# Fitting antibody loops to a MIP18 family-like domain

A protein surface that mixes charged and nonpolar groups poses a double problem. A binder must cover the nonpolar side chains closely enough to exclude water, yet leave the neighboring polar groups either solvated or paired. The site considered here, on a MIP18 family-like domain-containing protein, is such a surface, formed from loops and adjoining helices. The binder is an antibody Fv.

Target sequence: MTKRQVEAVLRGVMDPELGVNIVDLGLIYKIEINEQETMSKVRIVMTLTTPGCPLGGWFVDKVTEAVAEGLKLDKSQVTVEISFDPPWNQELMSEEAKAQLGF

Starting design: VH: EVQLVESGGGVVQPGGSLRLSCAASGFDFSQSNMHWVRQAPGKGLEWVSVIHYILGLKYYADSVKGRFSISRDDSKNSLYLQMNSLRTEDTALYYCAKQDVDYDSGSSYPSFFMAVWGQGTTVTVSS VL: QSVLTQPPSASGTPGQRVTISCSGSSSFNAGDTINWYQQLPGTAPKLLIYSNNKRPSGVPDRFSGSKSGTSASLAISGLQSEDEADYYCAARISPKSFVFGGGTKLTVL

Backbone model:
């Protein structure tokens, strides 16, 4: 599997507050793929638009589910971590996301 | 004990302006989407506007777009509605409302609803 | 064209069960949730039902909500005279928009 395949799955996950997918919002900081002979593992490092966002747990669950289902992995093969280093800011959004939100 | 108190209503001529305020307490205002909803005399509820806590994104009903401006001051726990170019059909009781979230809604996405309302402030637009 | 359509009125006698319908247009998706608000005469709206069928603390269990596809219903069992009010269904149809139904005036005969 490739980072592009993982990213394509992640583009299907929408922020329910903003209605924009989490890749275009710039919420994905890192995609790490570790392919082993017996088991592949995927690690996602992502952020939230604010540190106090109540959707953090919801995002961890939804991203885990989306990656596992989309790549035919067991959920134990997918790790999602929330990081605020660096803090998110609007400059991390794609130009498409900025246009969708009226920037 | 979440509380919302609207003020700034009054009587104004068509084409005039008013600024409504909503003082919030008992919750983290900076983490809440806030709404204005109005009700013309003898009529139903009409959603007017929302301001998101994320990026301060602002959205309006078509009936007020271009004339009304929603804003917030998180340091004062206050929501505002600047109403310009007022028309007689803008005559209504104006409520502010706090959006809340149910993360376990039983659907694919969280559920969003207006959990707490103020008592409203009256705007009358007449000549 | 209304996104959420309600009958303009409903009536019943004390002790009866009354239902109020809310029908969604094409702008309202089957996955969207419906909320209900009660407005007693001369008062602000109050949240009555959220997430289709959940009651906030303090709302009696004789109020219940349901949703099937794009249609929703509020049921009031054991109707009482103090239930005479306007009832609104509502939904957040997108991050940009919240909508109310036209409201139903419930009369208790």
């Amino acid at each position: 599997m490739t980072k592009r395949q993982v990213e394509a799955v992640l583009r299907g996950v929408m922020d329910p507050e903003l209605g924009v997918n989490i890749v275009d919002l710039g919420l994905i900081y890192k995609i790490e793929i570790n392919e082993q002979e017996t088991m592949s593992k995927v690690r996602i490092v992502m952020t939230l638009t604010t540190p106090g966002c109540p959707l953090g747990g919801w995002f961890v669950d939804k991203v885990t589910e989306a990656v596992a289902e989309g790549l035919k992995l067991d959920k134990s093969q997918v790790t999602v971590e929330i990081s605020f280093d660096p803090p998110w800011n609007q400059e991390l959004m794609s130009e498409e996301a900025k246009a969708q939100l009226g920037f | 004990e979440v509380q919302l108190v609207e003020s700034g209503g009054g009587v104004v001529q068509p084409g005039g302006s008013l600024r409504l305020s909503c003082a919030a307490s008992g919750f983290d205002f900076s983490q809440s989407n806030m709404h204005w909803v109005r009700q013309a005399p003898g009529k139903g509820l009409e959603w007017v506007s929302v301001i998101h806590y994320i990026l301060g994104l602002k959205y309006y009903a078509d009936s007020v777009k271009g004339r009304f401006s929603i804003s917030r001051d998180d340091s004062k726990n206050s929501l505002y509605l600047q109403m310009n170019s007022l028309r007689t059909e803008d005559t209504a009781l104006y409520y502010c409302a706090k959006q809340d979230v149910d993360y376990d809604s039983g659907s694919s996405y969280p559920s969003f609803f207006m959990a707490v309302w103020g008592q409203g402030t009256t705007v009358t637009v007449s000549s | 064209q209304s996104v959420l359509t309600q009958p303009p009125s409903a009536s019943g006698t004390p002790g009866q069960r009354v239902t109020i319908s809310c029908s969604g247009s094409s702008s309202f998706n089957a996955g969207d949730t419906i909320n209900w608000y009660q407005q007693l005469p001369g008062t602000a709206p109050k949240l009555l039902i959220y997430s289709n069928n959940k009651r906030p603390s303090g709302v009696p269990d004789r109020f219940s909500g349901s949703k099937s596809g794009t249609s929703a219903s509020l049921a009031i069992s054991g109707l009482q005279s103090e239930d005479e009010a306007d009832y609104y269904c509502a939904a957040r149809i997108s991050p940009k928009s919240f909508v109310f139904g036209g409201g139903t005036k419930l009369t208790v005969l």

Residues are numbered sequentially along each chain, not by an antibody numbering scheme. All structures are modelled, and each effect reflects a computed assessment of the interface rather than a measurement. Every mutant is built from the working design, the best found up to that point, and is compared with it.

## The heavy chain around target P16 and E17

Heavy-chain F112Q is predicted to be strongly deleterious. In the starting design, this CDR-H3 phenylalanine lies against target P16 and E17. With glutamine in its place, the antibody has no reliably modelled position on the target. An amide could in principle hydrogen-bond to the glutamate, but it is a poor substitute for a broad, rigid ring, and the lost packing surface is the likely cost. The starting design remains the working design.

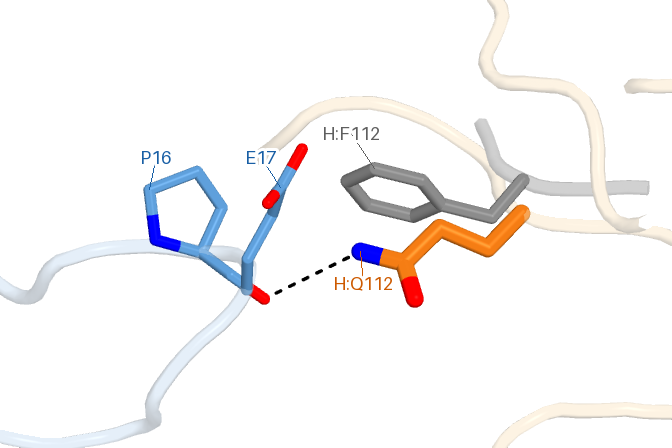
Heavy-chain F112Q beside target P16 and E17, with the old side chain in gray, the new one in orange and target residues in blue. Dashes in these pictures mark polar contacts in a single prediction; the discussion ignores those that don't recur across predictions.

In CDR-H2, heavy-chain Y53W is predicted to be deleterious. The tyrosine only grazes target E17, T50, C53 and P54, whereas the tryptophan settles against T50. Elsewhere, however, heavy-chain Y109 loses its packing against target W58. The larger ring may gain its local contact by shifting the antibody at the expense of CDR-H3. Tyrosine is retained.

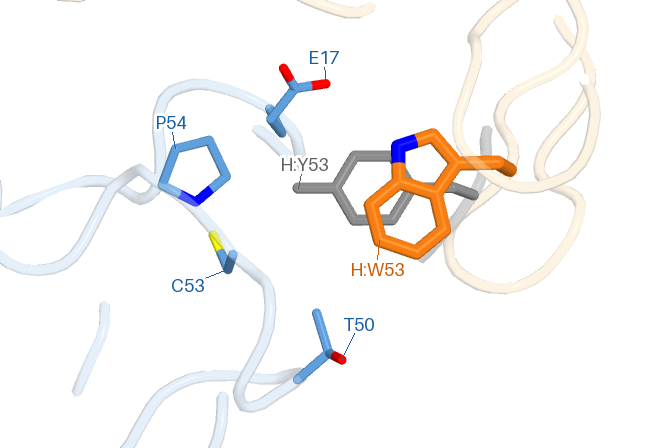
Heavy-chain Y53W with target E17, T50, C53 and P54.

A strongly deleterious effect is predicted for heavy-chain P110R. This CDR-H3 proline rests against target P16 and W58, and the arginine mutant yields no dependable model of the complex. Proline offers a compact nonpolar ring and also restricts the backbone. Arginine gives up both properties and brings a long, charged side chain to a nonpolar patch, so either shape or charge could be responsible. Proline stays.

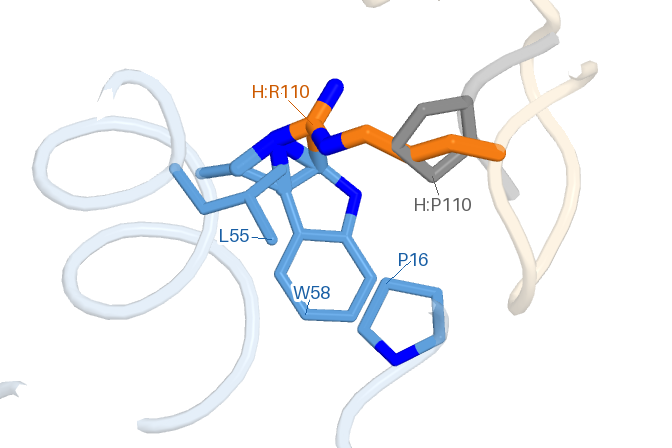
Heavy-chain P110R with target P16, L55 and W58.

## Side chains of CDR-H2 and CDR-H1

Heavy-chain L55I is predicted to be strongly deleterious. The leucine, in CDR-H2, nestles against target W88, Q90 and F103, while the isoleucine mutant cannot be placed on the target with confidence. The two side chains are isomers of similar hydrophobicity, which points to shape as the cause. Isoleucine branches at the β-carbon, closer to the backbone, and may fit neither the loop nor the aromatic surface opposite. The mutation is discarded.

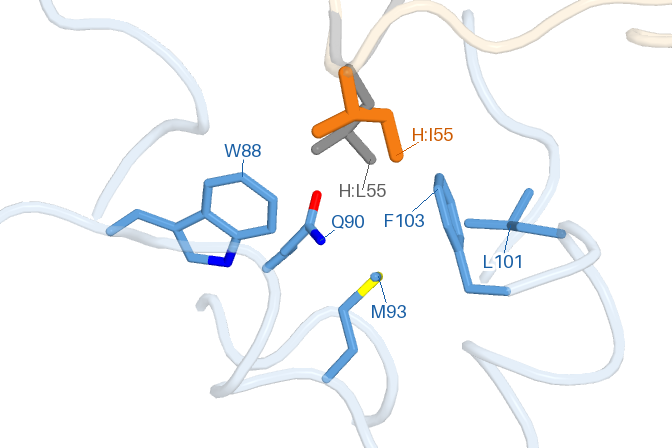
Heavy-chain L55I with target W88, Q90, M93, L101 and F103.

Heavy-chain H52W, in the same loop, is also predicted to be strongly deleterious. The histidine makes only glancing contact with target E17 and L18, yet replacing it with tryptophan leaves the binding arrangement unresolved. Light contact does not imply spare room: the indole may crowd the target or the neighboring antibody loops. Histidine is kept.

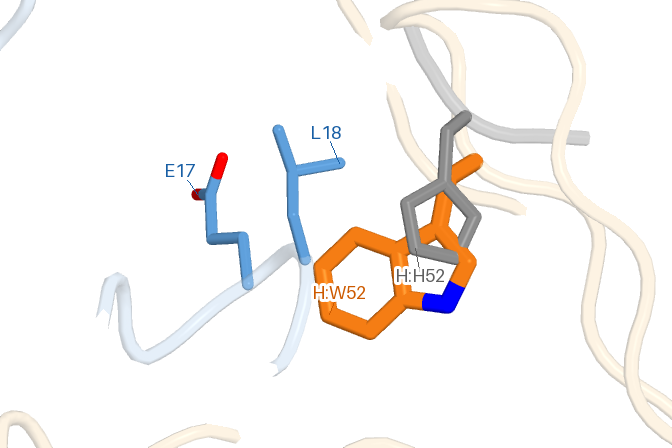
Heavy-chain H52W beside target E17 and L18.

For heavy-chain L55A, the predicted effect is strongly deleterious. No trustworthy complex emerges, and a methyl group presumably cannot span the surface that leucine covers on target W88, Q90 and F103. Taken with the isoleucine mutant, this suggests that the position needs both the reach of leucine and its particular branching. The working design is unchanged.

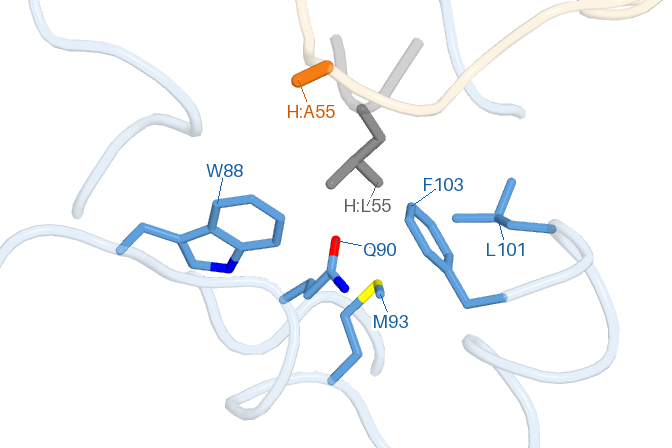
Heavy-chain L55A with target W88, Q90, M93, L101 and F103.

In CDR-H1, heavy-chain Q31F is predicted to be neutral. Glutamine just brushes target T50, and phenylalanine lies against both T50 and G52. The added contact brings no evident return, perhaps because these small loop residues offer a ring little surface to bury. The mutation is not adopted.

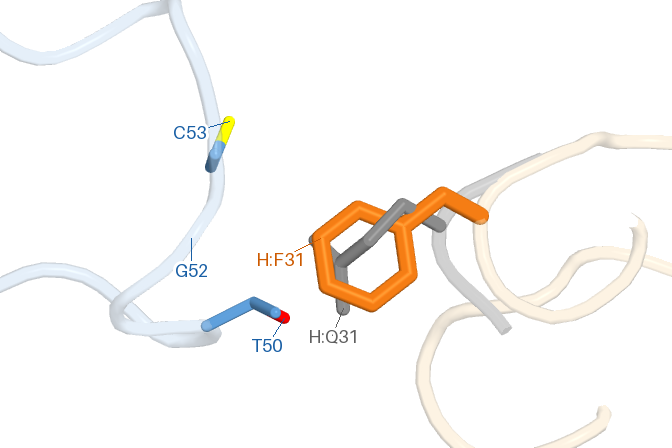
Heavy-chain Q31F with target T50, G52 and C53.

## CDR-H3 from target E17 to W58

Heavy-chain F112Y is predicted to be beneficial. Where phenylalanine lies against target P16 and E17, tyrosine packs against E17 and hydrogen-bonds to it. This chemistry suits a glutamate, since a ring can cover its aliphatic stem while a hydroxyl pairs with its carboxylate. The gain comes despite losses elsewhere in the loop: heavy-chain S108 gives up a backbone hydrogen bond to target K62, and heavy-chain Y109 no longer packs against target W58. The F112Y mutant becomes the working design.

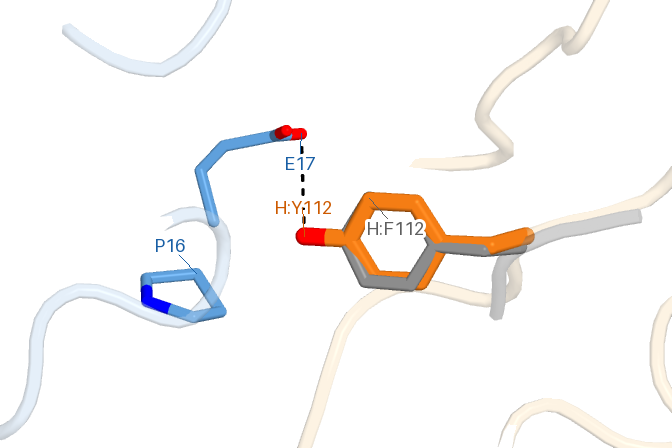
Heavy-chain F112Y beside target P16 and E17.

Heavy-chain Y112S is predicted to be strongly deleterious. Tyrosine's packing and hydrogen bond with target E17 give way to a complex too uncertain to interpret. Serine has a hydroxyl, but no ring to supply surface or to hold that hydroxyl out toward the target. Because glutamine also fares poorly here, while phenylalanine supports a modelled interface, the aromatic ring appears to be the main requirement and the hydroxyl a refinement. Tyrosine remains.

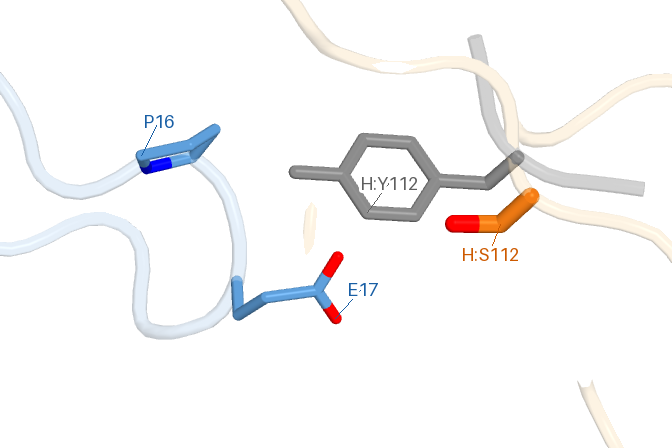
Heavy-chain Y112S beside target P16 and E17.

A beneficial effect is predicted for heavy-chain S108G. In the working design, the serine only skims target W58 and K62. The glycine forms a backbone hydrogen bond to W58, and the adjacent heavy-chain Y109 recovers its packing against that tryptophan. Glycine can adopt backbone angles that are unfavorable for other residues, which may let the loop settle against the target helix. The working design now carries heavy-chain S108G/F112Y.

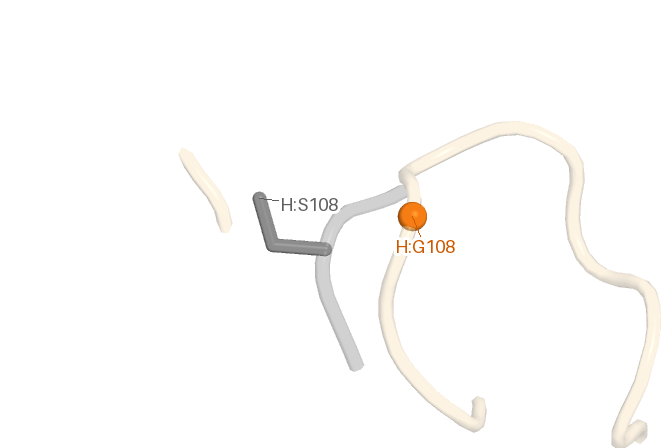
Heavy-chain S108G, with the previous binder superimposed on the new pose and no target residue near enough to be drawn.

Heavy-chain Y103I is predicted to be beneficial. The tyrosine contacts target P54 and L55, and isoleucine keeps these contacts while also meeting W58. This part of the target is largely nonpolar, and a compact, branched hydrocarbon plausibly fits its contours better than a flat ring with a polar tip. A smaller side chain can thus engage more of the target. The mutation is carried forward, giving heavy-chain Y103I/S108G/F112Y.

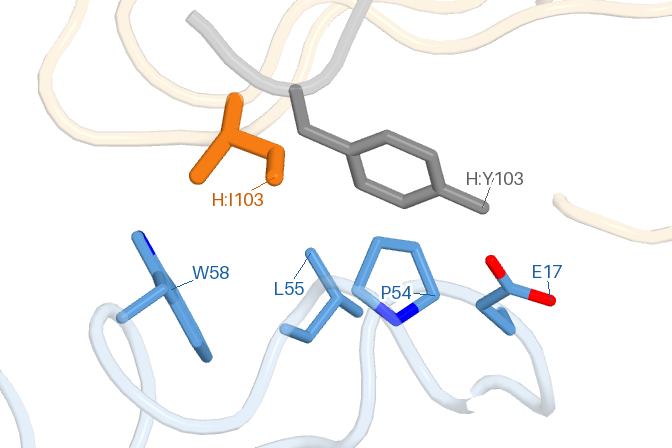
Heavy-chain Y103I with target E17, P54, L55 and W58.

## The heavy chain along the target's loops

The prediction for heavy-chain H52Y is deleterious. Histidine's marginal contact with target E17 and L18 is replaced by firmer packing against E17. In addition, heavy-chain Y53 packs against target T50, and heavy-chain N33 regains a hydrogen bond to target E17 that is present in the starting design but absent from the working design. These gains do not explain the outcome. Since tyrosine carries a penalty and the larger tryptophan a severe one, limited space is a reasonable inference. Histidine is retained.

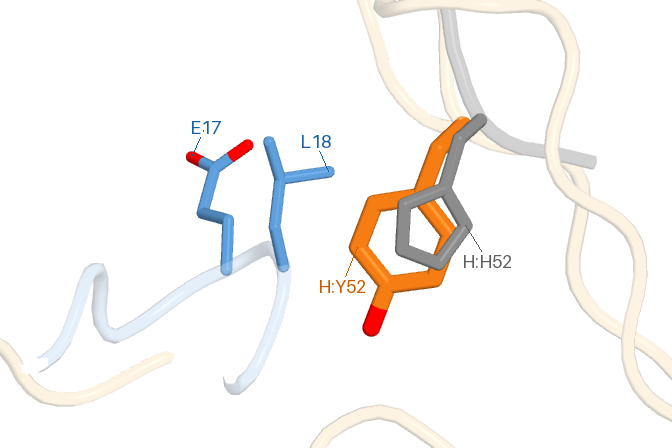
Heavy-chain H52Y beside target E17 and L18.

Heavy-chain Q31L is predicted to make no appreciable difference. Glutamine now lightly touches target T50 and G52, and leucine packs against G52. Heavy-chain Y53 and I54 also gain packing, against target T50 and E17 respectively. As with phenylalanine at this position, extra contact brings no advantage, which suggests that this edge of the interface is tolerant but contributes little. The working design keeps glutamine.

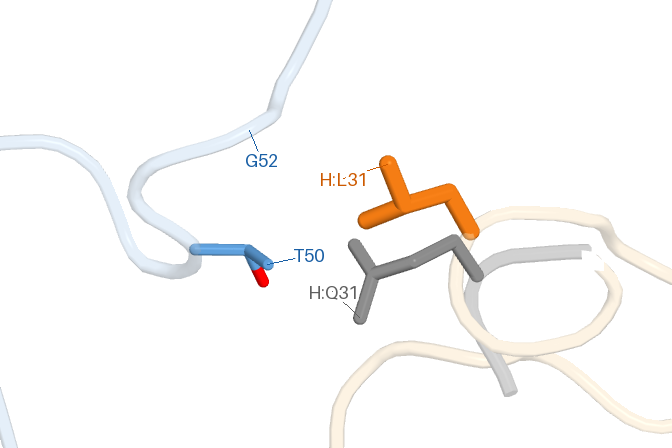
Heavy-chain Q31L beside target T50 and G52.

Heavy-chain P110V is predicted to be deleterious. Valine meets the same target residues as proline does in the working design, P16, L55 and W58, but the surrounding contacts rearrange. Heavy-chain N33 hydrogen-bonds to target E17, heavy-chain V101 reaches target P54, and heavy-chain Y112 reaches target P16. Meanwhile, heavy-chain I103 loses target P54, heavy-chain Y109 loses target W58, and light-chain P95 loses target E17. A small nonpolar residue is better tolerated here than arginine, but proline's backbone constraint probably helps to position its neighbors. Proline is kept.

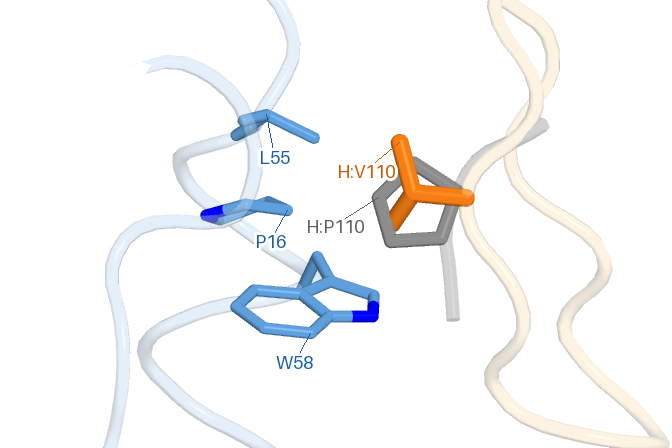
Heavy-chain P110V with target P16, L55 and W58.

## CDR-L3 and the target loop at P16 to L18

A deleterious effect is predicted for light-chain R92P. The arginine hydrogen-bonds to the backbone of target P16, whereas proline makes no persistent contact with the target. Light-chain P95 also loses its packing against target E17. Heavy-chain N33 gains a hydrogen bond to target E17 and heavy-chain V101 packs against target P54, but these evidently do not compensate. Proline has no donor for a backbone carbonyl and may also reshape CDR-L3. Arginine stays.

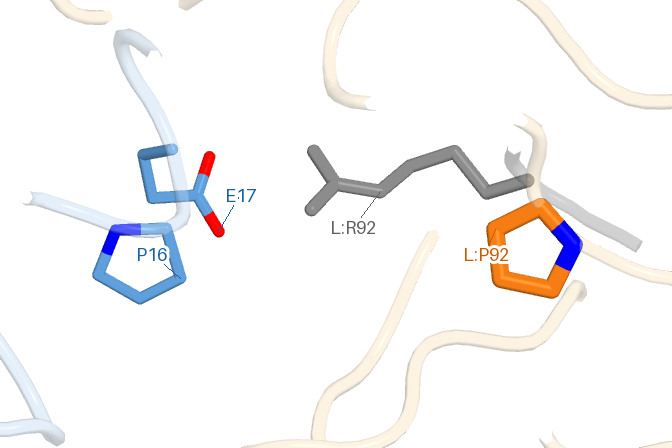
Light-chain R92P with target P16 and E17.

Light-chain P95R is predicted to be deleterious. Proline lies against target E17 and L18. Arginine keeps the L18 packing and hydrogen-bonds to that residue's backbone, but no longer packs against E17, while heavy-chain N33 again hydrogen-bonds to target E17. The new polar contacts may not repay the cost of replacing a rigid ring with a flexible side chain that must shed water. The mutation is not kept.

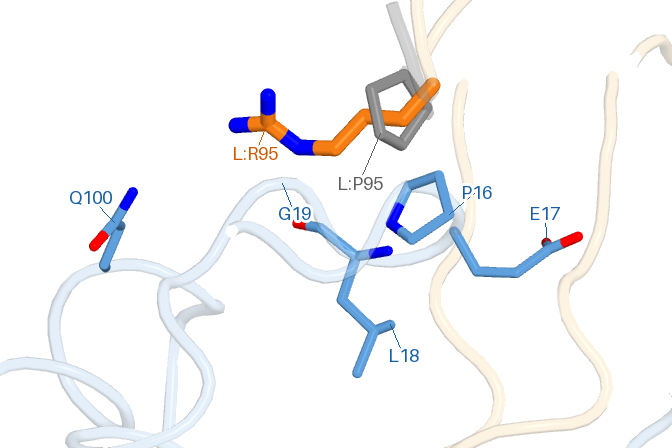
Light-chain P95R with target P16, E17, L18, G19 and Q100.

## The assembled interface

The best design overall carries heavy-chain Y103I/S108G/F112Y, all in CDR-H3. Together these mutations are predicted to be strongly beneficial relative to the starting design, and the interface is modelled with confidence.

Final design: VH: EVQLVESGGGVVQPGGSLRLSCAASGFDFSQSNMHWVRQAPGKGLEWVSVIHYILGLKYYADSVKGRFSISRDDSKNSLYLQMNSLRTEDTALYYCAKQDVDIDSGSGYPSYFMAVWGQGTTVTVSS VL: QSVLTQPPSASGTPGQRVTISCSGSSSFNAGDTINWYQQLPGTAPKLLIYSNNKRPSGVPDRFSGSKSGTSASLAISGLQSEDEADYYCAARISPKSFVFGGGTKLTVL

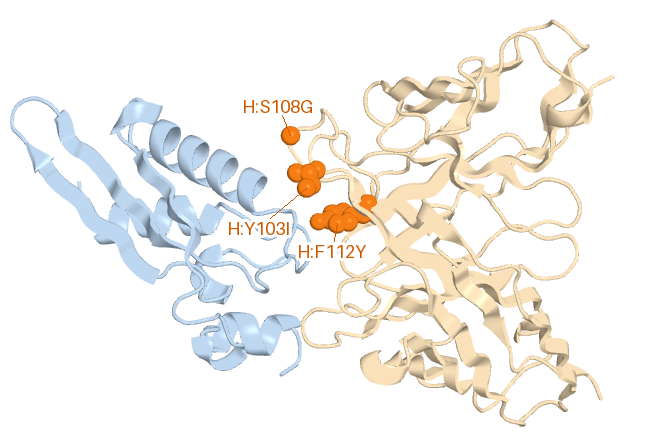
The complete final complex, with the target in pale blue, the binder in pale orange and the side chains that differ from the start as orange spheres.

The predictions favor close nonpolar packing on two patches of the target. Around target P54, L55 and W58, they favor a compact aliphatic residue, heavy-chain I103, and the rigid heavy-chain P110, which also meets target P16. Beside these, heavy-chain G108 makes a backbone hydrogen bond to target W58, and heavy-chain Y109 lies against target W58 and K62, hydrogen-bonding to the lysine. On the second patch, target W88, Q90 and F103 favor leucine at heavy-chain position 55. Heavy-chain L57 covers target L101 and F103, and heavy-chain I54 contacts target L18 and T49, although neither is tested by mutation.

At the target loop from P16 to L18, the predictions favor an aromatic ring at heavy-chain position 112, preferably tyrosine. Its packing against target E17 persists in the final model, although its hydrogen bond is no longer evident. They also favor arginine at light-chain position 92, as a donor to the target backbone, and proline at light-chain position 95.

The predictions disfavor larger rings at heavy-chain positions 52 and 53, shortening or rebranching heavy-chain L55, nonaromatic polar residues at heavy-chain position 112, and replacing heavy-chain P110 or light-chain P95. Hydrophobic residues at heavy-chain position 31 bring no predicted gain. Throughout, the models favor side chains that fit while preserving their neighbors' contacts over those that merely add contacts of their own.